Mutating an antibody Fv against a RelE/ParE family toxin

The target was a type II toxin-antitoxin system RelE/ParE family toxin from the Bacteroidota/Chlorobiota group.

Target sequence: MGMRIYWTQTALTNLEDIFEYYKLNTTLKVARKLVKEIVATTLLLQNRPKIGRKEELLHDRKLEYRFLVVRNYKIIYWTEDNYIKIATVFDTRQDPGEIEKTL

Starting Fv, with each chain numbered sequentially: VH: EVQLVESGGGLVQPGGSLRLSCAASGFTESVYFMHWVRQAPGKGLEWVASILSTNSLISYADSVKGRFTISADTSKNTAYLQMNSLRAEDTAVYYCAREEEDDSGDGDDELDYWGQGTLVTVSS VL: DIQMTQSPSSLSASVGDRVTITCRASQSVVFNLAWYQQKPGKAPKLLIYSASVRESGVPSRFSGSRSGTDFTLTISSLQPEDFATYYCQQEFMYPSTFGQGTKVEIK

All structures and outcomes here were computed, and none was confirmed by experiment.

The first candidate was heavy D103N, in CDR-H3, where the aspartate only grazed target K33. The mutation was predicted to be tolerated, with little change either way. Asparagine grazed the same lysine, which suggested that the charge contributed little. The starting design remained the running best.

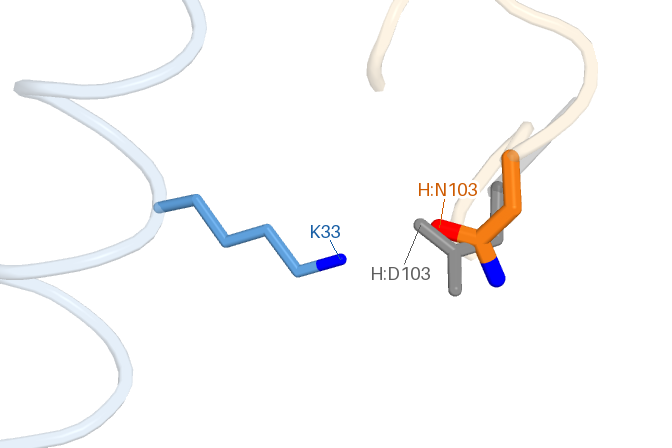
Heavy D103N beside target K33, with the old side chain gray, the new one orange and target residues blue. Only one of the repeated predictions is pictured each time, with dashes for its possible hydrogen bonds; a bond that most other predictions lack is treated as absent in the text.

Next came heavy L57I + light N32F. Heavy L57, in CDR-H2, rested on target L43, while light N32, in CDR-L1, had no stable partner. The pair was predicted to be advantageous and became the running best. Isoleucine reached both L43 and L44, and phenylalanine settled against target V35, K36 and V39, although light V30 lost target F19. Covering more nonpolar helix surface, including the hydrocarbon stem of K36, probably helped, but neither mutation could be credited alone.

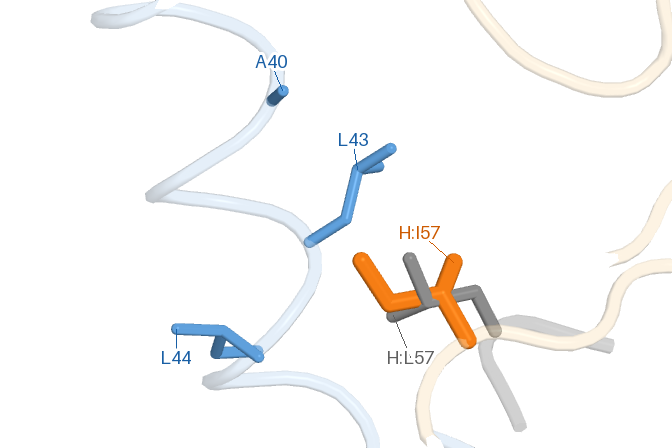
Heavy L57I with target A40, L43 and L44.

Heavy I57E + heavy G107I + light F31L changed three sites. Heavy I57 lay against target L43 and L44, heavy G107 brushed K29, and light F31 covered F19, R32 and V35. The prediction for this candidate was damaging, and it was dropped. Neither new heavy residue held a contact, and light L31 kept only F19. The pose shifted, taking light F32 off target V39 and light F92 off W7. New salt bridges from CDR-H3 to target K29, K33 and K36 apparently could not repay the lost hydrophobic packing.

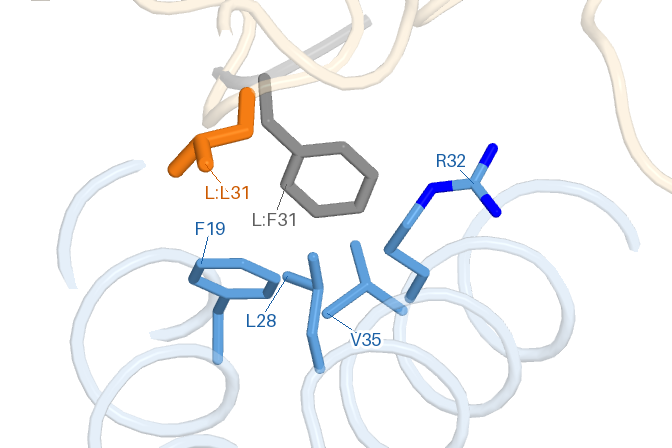
Light F31L with target F19, L28, R32 and V35.

Heavy G105I replaced a CDR-H3 glycine that had no consistent target contact in the running best. It was predicted to be advantageous and was carried forward. The isoleucine only skimmed target K29, but heavy E110 gained a salt bridge to K36. With so little direct contact, the benefit may have come from a branched residue restricting the shape of the loop.

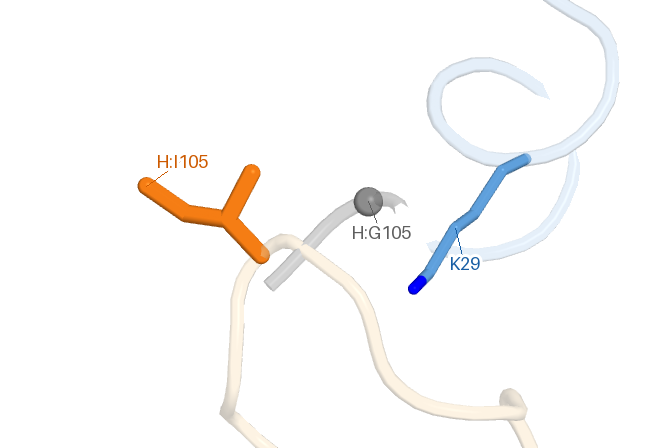
Heavy G105I near target K29.

In heavy D109E + light F92W, both side chains grew. Heavy D109 had formed a salt bridge with target R32, and light F92, in CDR-L3, had nestled among W7, L12, L15 and V39. This candidate was predicted to be severely damaging. Glutamate found no lasting partner, and tryptophan sat against L15, E16 and V35. The pose moved and light F31 lost target R32, V35 and K36, while heavy S59, E99 and E110 gained contacts. Both sites may have needed a close fit, though their effects could not be separated.

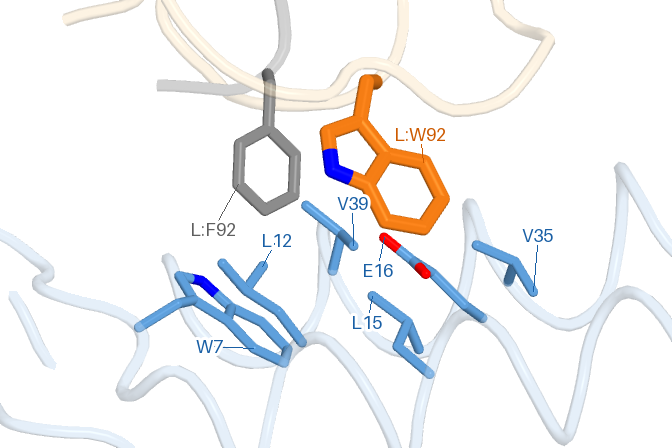
Light F92W with target W7, L12, L15, E16, V35 and V39.

Heavy G107L altered a glycine whose backbone hydrogen bonded to target K29. On its own, it was predicted to be highly damaging. The hydrogen bond disappeared and leucine made no steady contact in return. Glycine can adopt backbone angles that other residues resist, and the loop may have needed that freedom to approach K29.

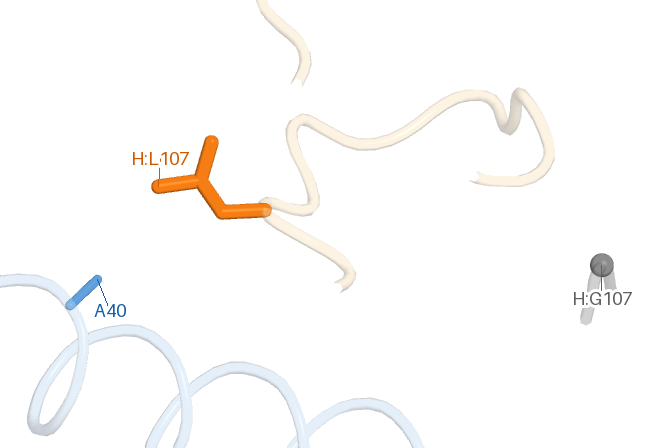
Heavy G107L near target A40, with the old binder laid onto the new pose.

Heavy D103T + light F32N combined a change at the aspartate that grazed target K33 with removal of the ring lying across V35, K36 and V39. The result was predicted to be damaging, so the running best stood. Neither new residue engaged the target, though light V30 recovered F19. Since heavy D103 had already accepted asparagine, losing the ring was the likelier cause, although threonine was not tested alone.

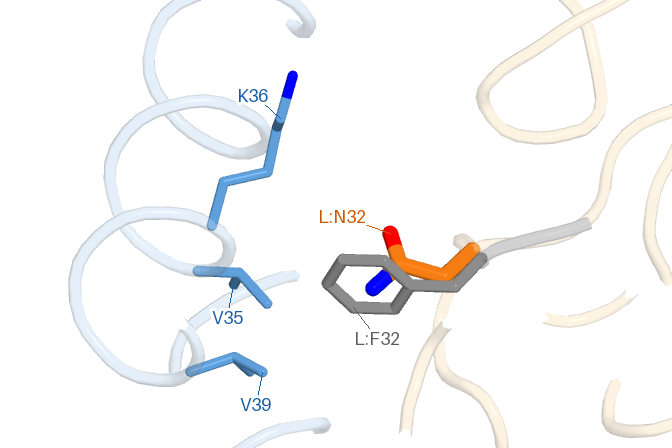
Light F32N with target V35, K36 and V39.

The following candidate was heavy D109L + heavy E110Y + light V53I. The two acids had formed salt bridges with target R32 and K36 respectively, and light V53, in CDR-L2, had leaned on R32. A strongly damaging effect was predicted. Leucine lay against K36, tyrosine hardly reached R32, and isoleucine touched L28 as well as R32. The extra nonpolar contact seemed a poor exchange for charge pairing on this basic stretch of helix.

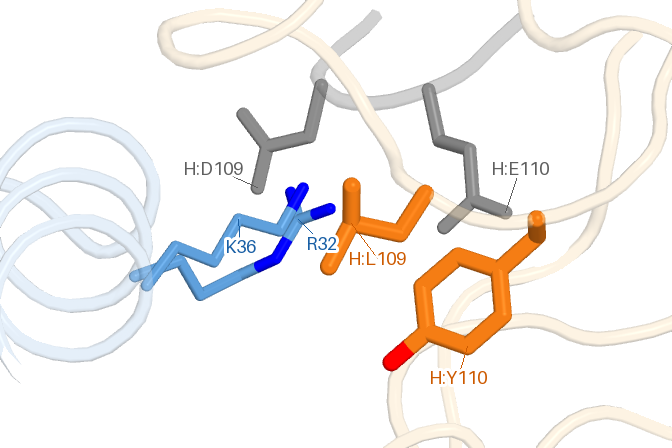
Heavy D109L + heavy E110Y with target R32 and K36, the old binder laid onto the new pose.

Heavy D108W put a large ring in place of a CDR-H3 aspartate that had only a glancing contact with target K29. It was predicted to be tolerated, leaving the running best unchanged. Tryptophan lay along target K33 and K36, yet brought no clear gain. Flexible surface lysines may have offered too little shelter to reward the ring.

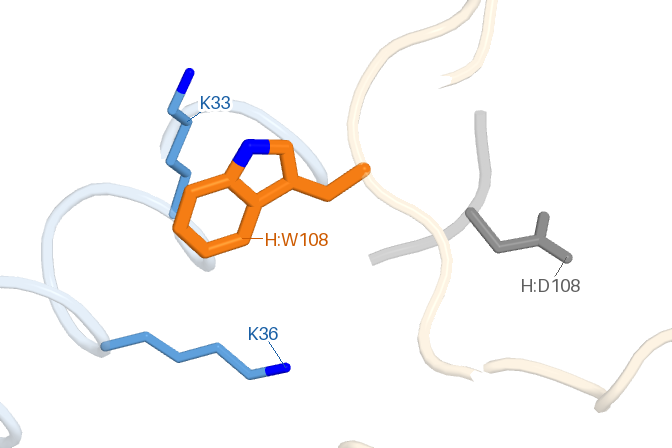
Heavy D108W with target K33 and K36.

Heavy D109L was then tried alone, replacing the aspartate paired with target R32. Even without other mutations, it was predicted to be very damaging. Leucine again rested on K36, and light F31 lost its contact with that lysine. Heavy E110 formed a salt bridge to R32 and light Y49 came against the same arginine, but neither rescued the design. Together with the earlier glutamate candidate, this suggested that the position needed aspartate's short reach as well as its charge.

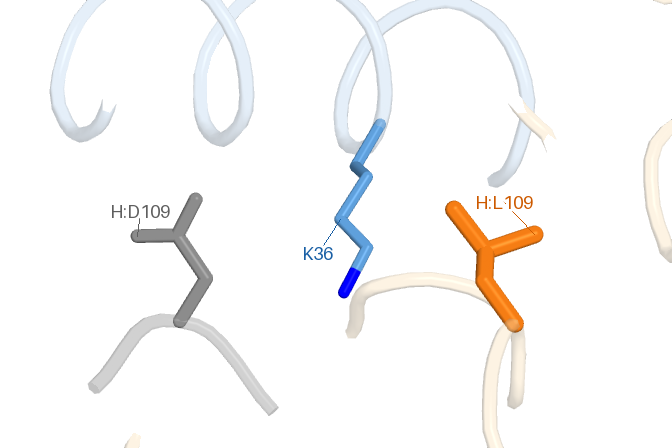
Heavy D109L beside target K36, with the old binder laid onto the new pose.

Heavy S104D added an acid to CDR-H3, where serine had lightly touched target K29. The prediction was that it would be tolerated, with essentially no change, and it was not kept. The aspartate found no regular partner. Extra negative charge near a basic surface apparently did little unless it was positioned to pair.

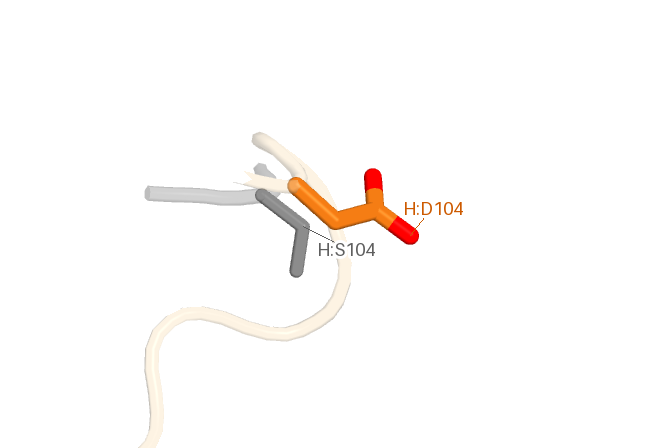
Heavy S104D, with no target residue close enough to be drawn.

Heavy F33L + heavy D106Q + light Y94W spanned three loops. Heavy F33, in CDR-H1, brushed target L43, heavy D106 had no settled contact, and light Y94, in CDR-L3, pressed against L43. The combination was predicted to be damaging. Leucine and glutamine held no contacts, and tryptophan merely skirted target Q46, while heavy E110 gained a salt bridge to R32. Taking both rings off L43 was a plausible cause.

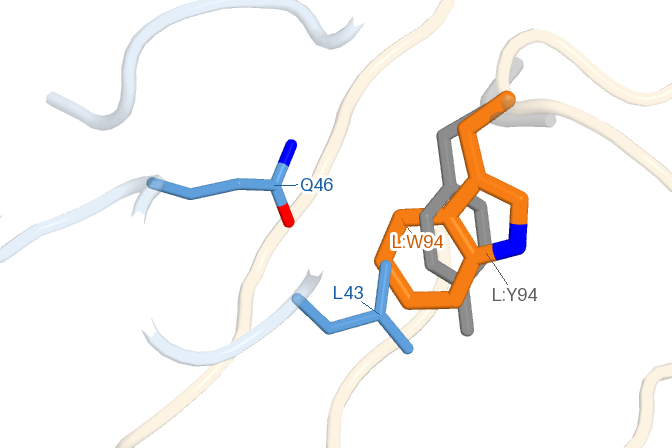
Light Y94W with target L43 and Q46.

Another candidate was heavy S53P + heavy G107L + heavy D108L. Heavy S53, in CDR-H2, made no stable contact, G107 had its backbone hydrogen bond to target K29, and D108 grazed that lysine. This set was predicted to be damaging and was discarded. Proline stayed clear of the target, while heavy L107 reached A40 and L43, heavy L108 reached L43, and heavy D109 gained a salt bridge to K36. The loop seemed to have left K29 for a hydrophobic patch that did not make up the loss.

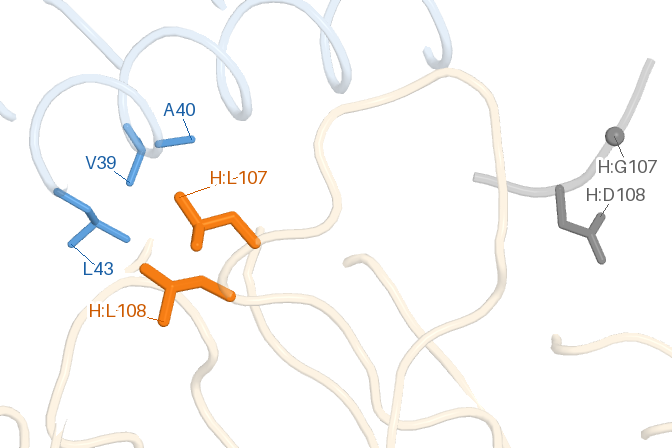
Heavy G107L + heavy D108L with target V39, A40 and L43, the old binder laid onto the new pose.

Heavy D103N + light F92E changed the aspartate at the edge of target K33 and the ring seated among W7, L12, L15 and V39. Together they were predicted to be damaging. Asparagine held no contact, and glutamate scarcely touched V39. As the pose shifted, light F31 traded target R32 and K36 for E16, heavy E99 replaced E110 as the partner of K36, and heavy L111 met R32. D103N had been tolerated in the starting design, so the likely problem was putting a charge at a hydrophobic site.

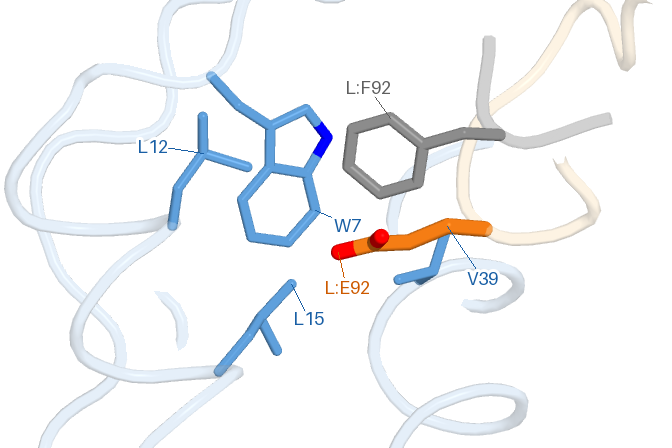
Light F92E with target W7, L12, L15 and V39.

Heavy S56G + light M93V + light Y94F trimmed three side chains. Heavy S56, in CDR-H2, had no persistent contact, while in CDR-L3, M93 lay on target W7 and Y94 on L43. This candidate was predicted to be advantageous and became the running best. Glycine came just within reach of target N47, valine brushed I5 and W7, and phenylalanine kept L43. Light P95 gained contact with R4, and heavy E110 lost its salt bridge to K36. Smaller side chains may have let CDR-L3 sit more snugly, but the contacts did not clearly explain the gain.

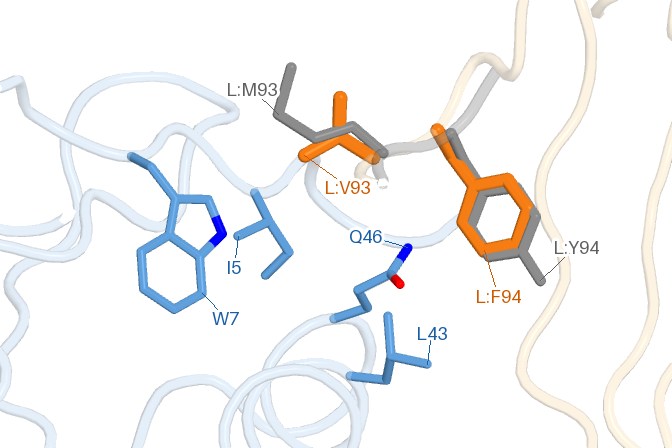
Light Y94F + light M93V with target I5, W7, L43 and Q46.

The overall best therefore carried heavy S56G + L57I + G105I and light N32F + M93V + Y94F. It was predicted to be far better than the start, with a confidently modelled interface.

Its sequence: VH: EVQLVESGGGLVQPGGSLRLSCAASGFTESVYFMHWVRQAPGKGLEWVASILSTNGIISYADSVKGRFTISADTSKNTAYLQMNSLRAEDTAVYYCAREEEDDSIDGDDELDYWGQGTLVTVSS VL: DIQMTQSPSSLSASVGDRVTITCRASQSVVFFLAWYQQKPGKAPKLLIYSASVRESGVPSRFSGSRSGTDFTLTISSLQPEDFATYYCQQEFVFPSTFGQGTKVEIK

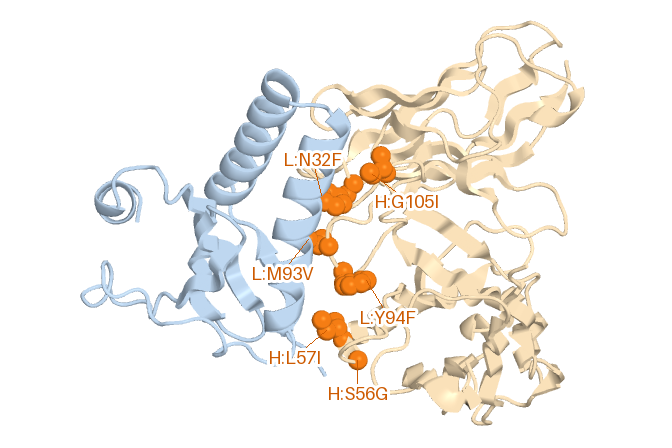
The whole final complex, with the target pale blue, the binder pale orange and side chains that differ from the start as orange spheres.

Against this target, the predictions favored hydrophobic coverage of the helices, chiefly by the light chain. That meant phenylalanine at light 92 against target W7, L12, L15 and V39, at light 31 against F19, R32, V35 and K36, and at light 32 against V35, K36 and V39. Target L43 suited nonpolar partners, supplied by heavy F33, heavy I57 and light F94.

At the basic patch around target K29 and R32, they favored aspartate at heavy 109, which paired with both in the best design, along with glycine at heavy 107 and isoleucine at heavy 105, whose backbone hydrogen bonded to K29. Heavy D62 and light D1 paired with target R4, and light S28 and R66 with E16, but those positions were never varied.

The predictions argued against replacing heavy D109 or G107, and against candidates that put acids at hydrophobic contacts or tryptophan at light 92 or 94. Heavy 103, 104 and 108 looked more forgiving, though the single mutations tried there brought no predicted gain.